Interviewer: The target is the ribonuclease P protein component from Chloroflexota.

Target sequence: MPRPARLRRPEQFARVRRDGKTWAHPYFILNAARNRAGRSRAGFVVPKRFGKAHERNLAKRRMSEAIRLLWTYIVPGWDVVLVVRAPVLTVAFHDLERALADMLRRAHLWVTPLEQEATHVTPDRPGDHSPISTLLTPDTS

Starting minibinder: MSPEDKEVERLENQLFKAMHRGESRERIIELYRKLLEAMKKAGIDDEELDQVRAAVEMYLSQQ

This is the structural model for those sequences.
């Protein structure tokens, strides 16, 4: 069961702001940039003006749970930062999840239904090709 | 919450909802300019200002 790798260091977030693209939704801002890690990573920003510490922690938890449930649908190799906005505390979780899925599709970070049915975990037989093939960058880094 | 922070929140909600509804370029630029002025008055840092700017630029590029 894949779990989202996390962005945690300030310079990682700064790189996504500098190099990435940004999409707005009433519930959150999505920033995304390609990375060199061979896997996608998620980061969360809850501005201090958002509210008290427990409110910020709850907002982060709701947002992180939404992206975790969608994680298998997300194209690998991207750093995705979610800047959480106040409505996240009060909207129904299903609406938050749907809004995030819709935004991932707009950002072209969503695996299409056909790609999903072909399973994104069914590569061209890892381990039996030349070192230069896509098998050269396994998800071990 | 300060009056400056309340004004930022009000304009921010207006802008993000307007973008979500697909409102006109002119309306978005108007709301953005008002929001930017309010954010500067409230002392909001450049990082957040830059995030709003990037979101507006992305919206306008898709119109």
């Amino acid at each position: 069961m894949p779990r989202p790798a996390r962005l945690r260091r300030p310079e990682q977030f700064a790189r996504v702001r500098r190099d990435g693209k940004t999409w707005a939704h009433p519930y959150f801002i999505l920033n995304a940039a390609r990375n060199r890690a061979g896997r996608s990573r998620a980061g969360f920003v809850v501005p201090k003006r958002f509210g008290k510490a427990h409110e910020r922690n709850l907002a982060k938890r709701r947002m992180s749970e939404a992206i975790r449930l969608l994680w298998t649908y997300i194209v690998p190799g991207w750093d995705v930062v979610l800047v959480v906005r106040a409505p996240v505390l009060t909207v129904a979780f299903h609406d938050l999840e749907r809004a995030l899925a819709d935004m991932l599709r707009r950002a072209h970070l969503w695996v299409t239904p056909l790609e999903q049915e072909a399973t994104h975990v069914t590569p061209d037989r890892p381990g039996d090709h030349s070192p230069i093939s896509t098998l050269l960058t396994p998800d071990t880094s | 919450m300060s009056p400056e922070d309340k004004e930022v929140e009000r304009l921010e909600n207006q802008l993000f909802k307007a973008m979500h509804r697909g409102e006109s370029r002119e309306r978005i630029i108007e709301l953005y300019r008002k929001l930017l002025e309010a954010m500067k008055k409230a002392g909001i840092d450049d990082e957040e200002l830059d995030q709003v700017r990037a979101a507006v630029e992305m919206y306008l590029s898709q119109q």

Designer: All structures and binding outcomes here are computed, not measured.

Interviewer: The first step is M58T, in the binder's helix 3, where methionine rests against target K21, T22 and W23. Does the variant retain less affinity than the starting design?

Designer: No, it is predicted to hold more, and becomes the parent for the next step. Threonine keeps that packing and adds a hydrogen bond to the backbone of target T22. Its short, hydroxyl-bearing side chain probably helps fasten the helix to this strand.

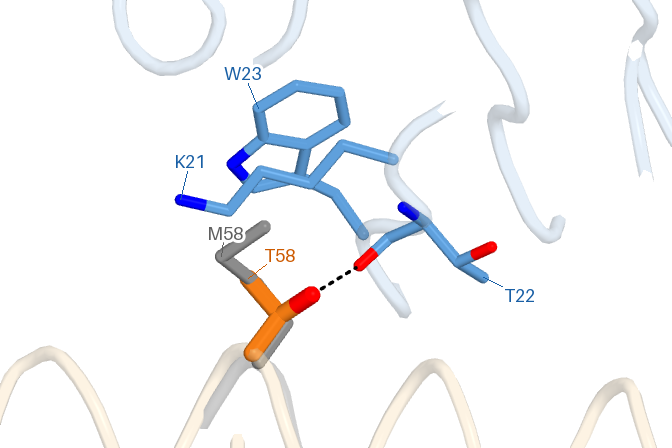
M58T beside target K21, T22 and W23, with the old side chain gray, the new one orange and target residues blue. These views use one predicted model apiece and draw its polar contacts as dashes; a bond that most other predictions lack is treated as absent in the text.

Interviewer: Next come F16E, I44E and Q62Y. F16, in helix 1, packs against target A24, I29 and R85, loop residue I44 meets target R49, and Q62 grazes target W23. Are these tolerated without loss of affinity?

Designer: No, predicted affinity falls sharply, and no reliable pose emerges. Replacing two hydrophobic contacts with charges is a plausible cause, though the changes cannot be judged separately.

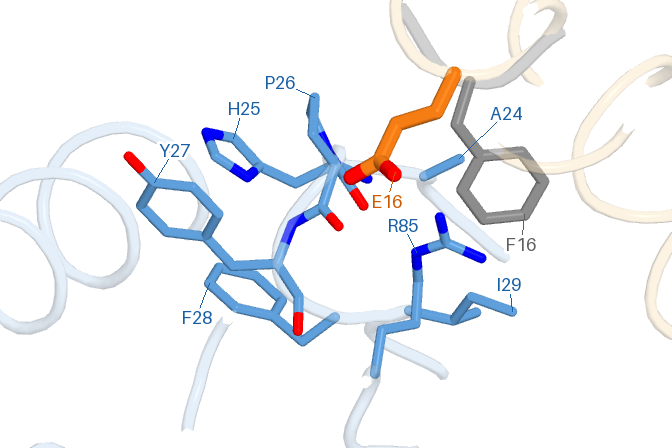
F16E overlaid on the parent's pose, near target A24, P26, I29 and R85.

Interviewer: H20, in helix 1, leans on target P26. Is binding enhanced by H20Q?

Designer: No, predicted binding is diminished. Glutamine still meets P26 and hydrogen-bonds to target H25, while binder E12 stops packing against target R85. The new bond evidently isn't enough, and the contacts don't clearly explain why.

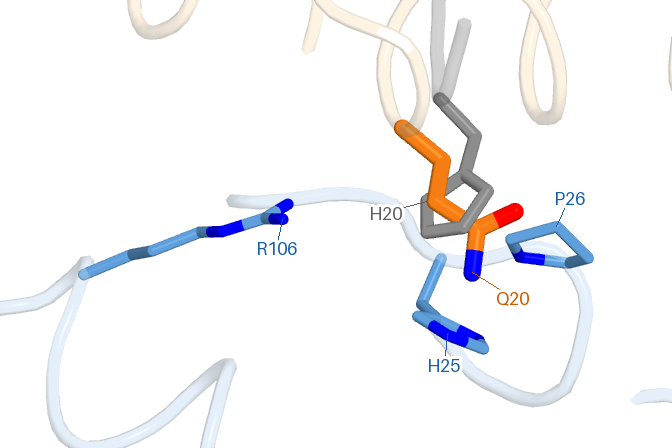
H20Q with target H25, P26 and R106.

Interviewer: Now D5E, E12Q and E47D. In helix 1, D5 has no lasting contact and E12 forms salt bridges with target R49 and R85. In helix 3, E47 packs and pairs with target R17. My claim is that this variant binds better. Do you agree?

Designer: I agree, it is predicted to bind better, and all three carry forward. E5 remains free, and Q12 gives up the salt bridges but packs against R85. D47 keeps its bridge and adds a hydrogen bond to R17 through its backbone. Binder F16 gains contact with target H25 and P26, and binder K17 with P26. The helices may sit more snugly, but no single change can take the credit.

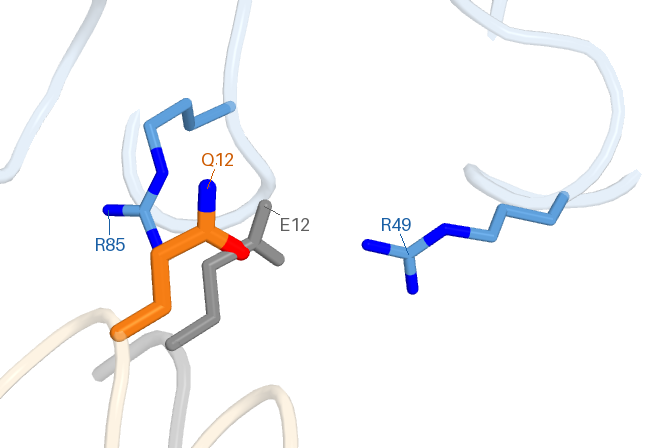
E12Q with target R49 and R85.

Interviewer: A55, in helix 3, only brushes target T22 and A24. How would you characterise the impact of A55V on the bound state?

Designer: It is strongly destabilised in the prediction. Valine packs against both residues, but binder Q12, F16 and H20 lose contacts with target R85, P26 and H25, respectively. The extra bulk probably props helix 1 away from the target, so an apparent gap need not be room to fill.

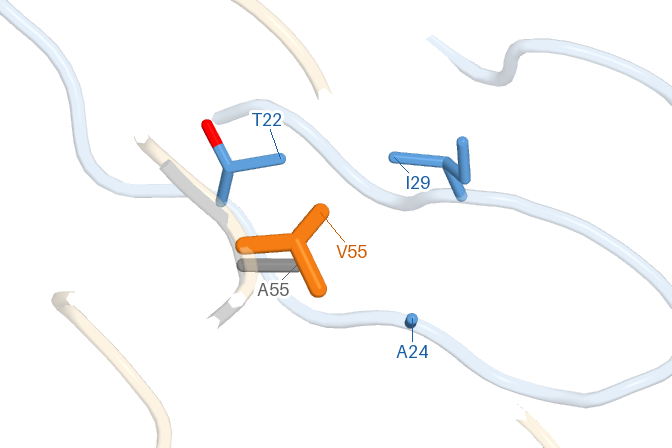
A55V with target T22, A24 and I29.

Interviewer: T58 packs against target T22 and W23 and bonds to the T22 backbone. Is T58Q bad news for binding?

Designer: Yes, predicted binding weakens. Glutamine touches target K21 and W23 but lacks the backbone bond. Binder D50 also loses a salt bridge to target R17, and binder Q51 its contact with target I29. The longer side chain may anchor helix 3 less well in this parent.

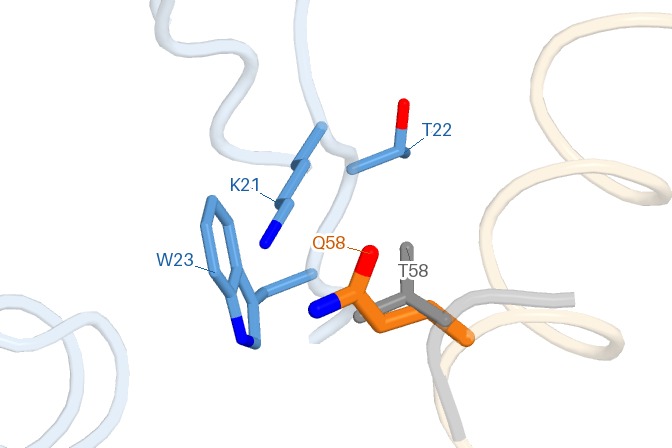
T58Q with target K21, T22 and W23.

Interviewer: In helix 1, E9 forms a salt bridge with target R85, and Q12 lies against the same arginine. Does the E9M, Q12H variant retain less affinity?

Designer: Yes, far less is predicted, with no dependable pose. Losing the acid beside R85 could be responsible, as could a poorly fitting histidine ring.

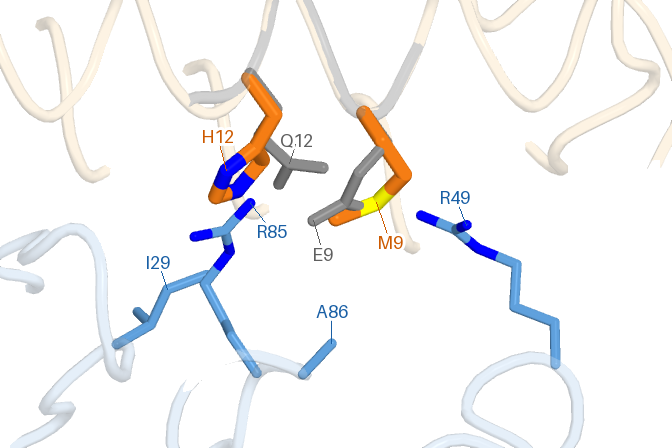
E9M and Q12H overlaid on the parent's pose, near target I29, R49, R85 and A86.

Interviewer: Are I44Q and A55Q tolerated together? I44 rests on target R49, and A55 lightly touches target T22 and A24.

Designer: No, much of the predicted affinity is lost, and the binder cannot be placed with confidence. Crowding at 55 would fit the valine result, but losing the isoleucine may matter too.

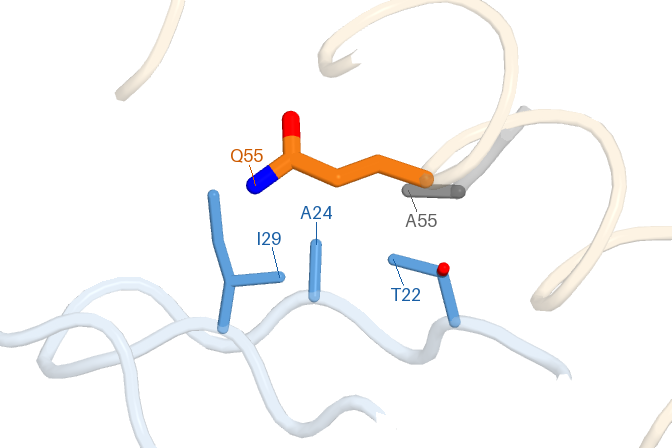
A55Q overlaid on the parent's pose, near target T22, A24 and I29.

Interviewer: In helix 3, Q51 packs against target R17 and I29 and hydrogen-bonds to target N31, while L60 has no regular target contact. Is binding enhanced by Q51L with L60F?

Designer: Yes, predicted binding is enhanced, and this becomes the parent. L51 packs against R17 and N31 without the hydrogen bond, and F60 stays off the target. Binder Q12 gains a hydrogen bond to target R85 and binder E5 reaches target R49, though binder H20 and D50 lose contacts. Leucine may suit the nonpolar stem of R17, but phenylalanine could contribute through the binder's fold.

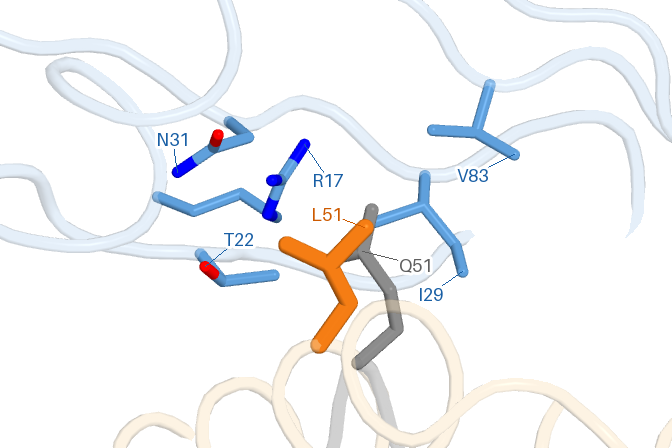
Q51L with target R17, T22, I29, N31 and V83.

Interviewer: Back to H20, which rests on target P26. I claim H20I makes a better binder. Do you agree?

Designer: I disagree; predicted binding is about equal, so the parent stays. Isoleucine packs against target H25 and R106, with a backbone hydrogen bond to R106. Binder D47 loses its salt bridge to target R17 while binder D50 gains one. The exchanges seem to cancel.

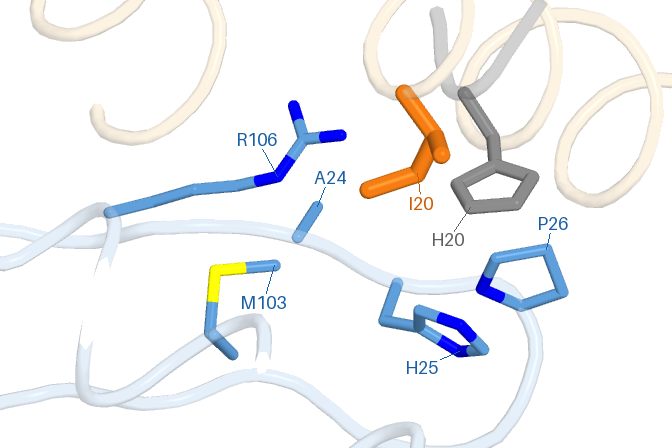
H20I with target A24, H25, P26, M103 and R106.

Interviewer: S61, near the end of helix 3, skims target K21. What does S61Q do to the bound state?

Designer: Its predicted stability is essentially unaltered, and the change is not kept. Glutamine hydrogen-bonds to K21, but a bond at the rim probably gains little over bonding to water.

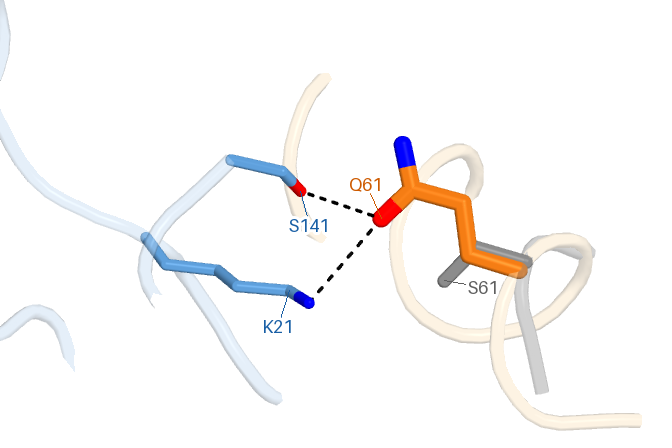
S61Q with target K21 and S141.

Interviewer: Take M1F, E9G and T58E. The terminal M1 touches target R49, E9 pairs with target R49 and R85, and T58 packs against target K21 and W23 while bonding to the T22 backbone. Is this bad news for binding?

Designer: Yes, predicted binding is far weaker. F1 still meets R49, but G9 forms no salt bridges, and E58 packs without the backbone bond. Binder Q12 switches its hydrogen bond from R85 to R49. The missing anchors are likely causes, and glycine may also loosen helix 1.

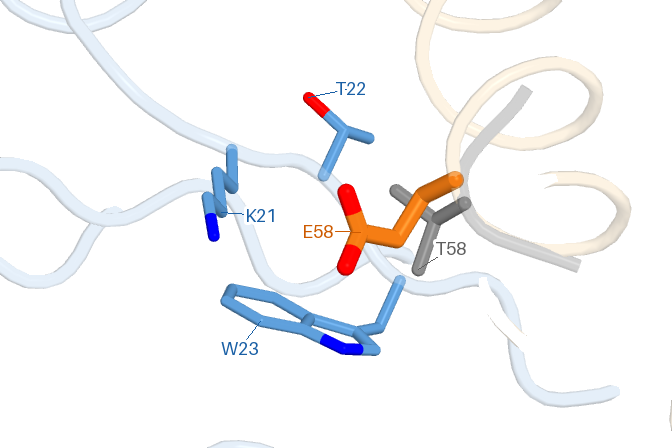
T58E with target K21, T22 and W23.

Interviewer: M19, in helix 1, just reaches target A24, and R53, in helix 3, has no stable contact. Does the M19Q, R53K variant retain less affinity?

Designer: Yes, much less in the prediction. Neither new residue holds the target, yet the pose shifts and binder E9 loses its bridges to target R49 and R85. Direct contacts don't explain this; perhaps an old side chain supports the binder's shape.

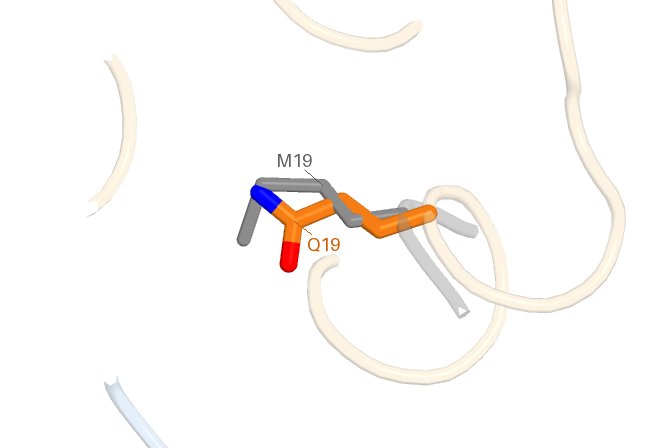
M19Q, with the parent laid onto the variant's pose.

Interviewer: Now L36A and E37A, in helix 2 with no steady hold on the target, plus T58Q. T58 still has its packing and its bond to the target T22 backbone. Is the combination tolerated?

Designer: Yes, with predicted affinity about unchanged, so the parent stands. The alanines stay off the target, and Q58 packs against T22 and W23 without the bond. Binder Y32 and V56 now meet L136 in the target's tail, and binder E57 meets S133. These contacts might offset the cost T58Q showed alone, although the parent also differs.

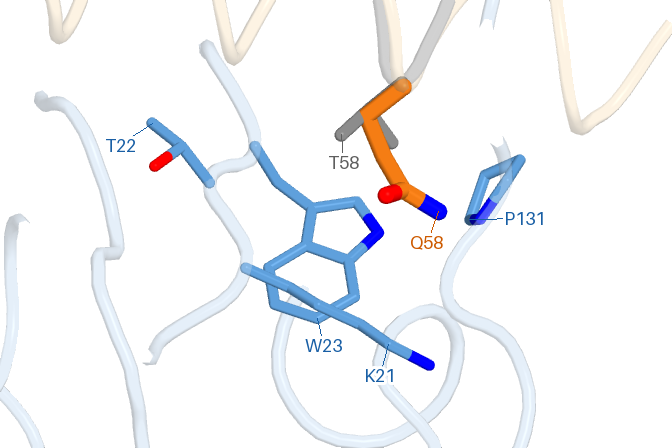
T58Q near target K21, T22, W23 and P131, with the parent laid onto the variant's pose.

Interviewer: M19 grazes target A24, and D47 packs and forms a salt bridge with target R17. Is binding enhanced by M19K with D47E?

Designer: No, predicted binding is greatly diminished, with no trustworthy pose. Glutamate at 47 paired with R17 in the starting design, so I suspect the lysine, which adds positive charge near a basic target. Neither change is isolated, though.

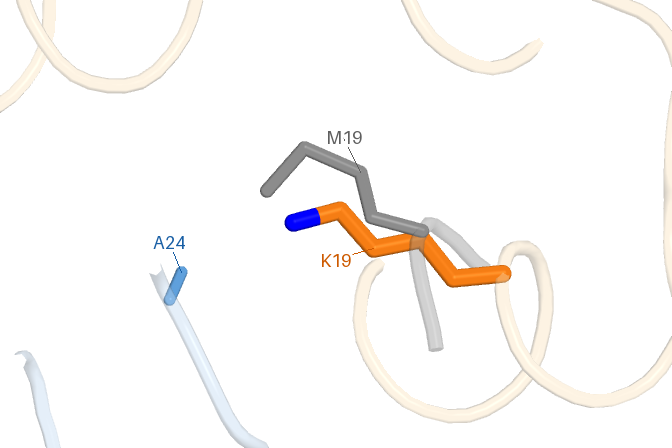
M19K overlaid on the parent's pose, near target A24.

Interviewer: Consider L51D, A55H and T58W. L51 meets target R17 and N31, A55 meets target A24, and T58 grips the target's K21 to W23 stretch. Would you agree that this variant binds better?

Designer: I disagree; it is predicted to bind far worse, and no convincing pose forms. A charge replacing leucine and rings replacing small residues probably spoil the close fit of helix 3.

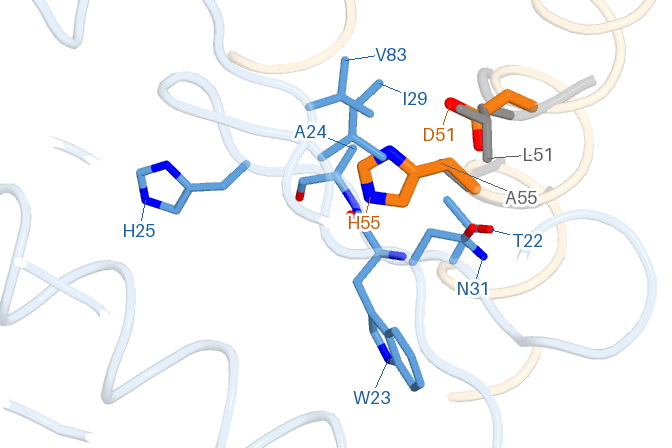
L51D and A55H overlaid on the parent's pose, near target T22, A24, I29 and N31.

Interviewer: Which design is best overall?

Designer: The one carrying D5E, E12Q, E47D, Q51L, M58T and L60F. It has a confidently modelled interface and is predicted to bind far better than the start.

Final sequence: MSPEEKEVERLQNQLFKAMHRGESRERIIELYRKLLEAMKKAGIDDDELDLVRAAVETYFSQQ

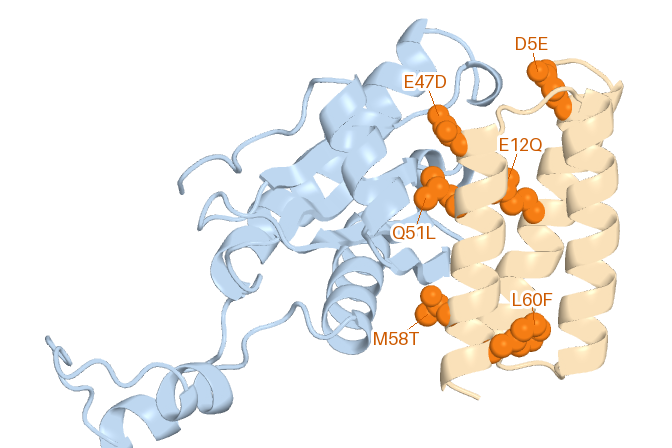
The final complex, with the target pale blue, the binder pale orange and side chains that differ from the start as orange spheres.

Interviewer: What does this target want from a binder?

Designer: The predictions favor acids facing its arginines: binder E9 with target R49 and R85, E48 with R49, and D47 with R17. Neutral Q12 also serves beside R85. They favor hydrophobic packing from binder F16 over target A24, H25, I29 and R85, from I44 against R49, and from L51 against R17 and N31, although those positions change only in combinations.

The clearest evidence favors small residues along the target strand: alanine at binder 55 and threonine at 58, bonding to the T22 backbone. Binder position 20 accepts histidine or isoleucine, while glutamine fares worse. The predictions argue against bulk at 55 and, less directly, against removing the acid at 9 or putting polar residues at 16, 19 and 44. An added hydrogen bond at the rim is no guarantee of better predicted binding.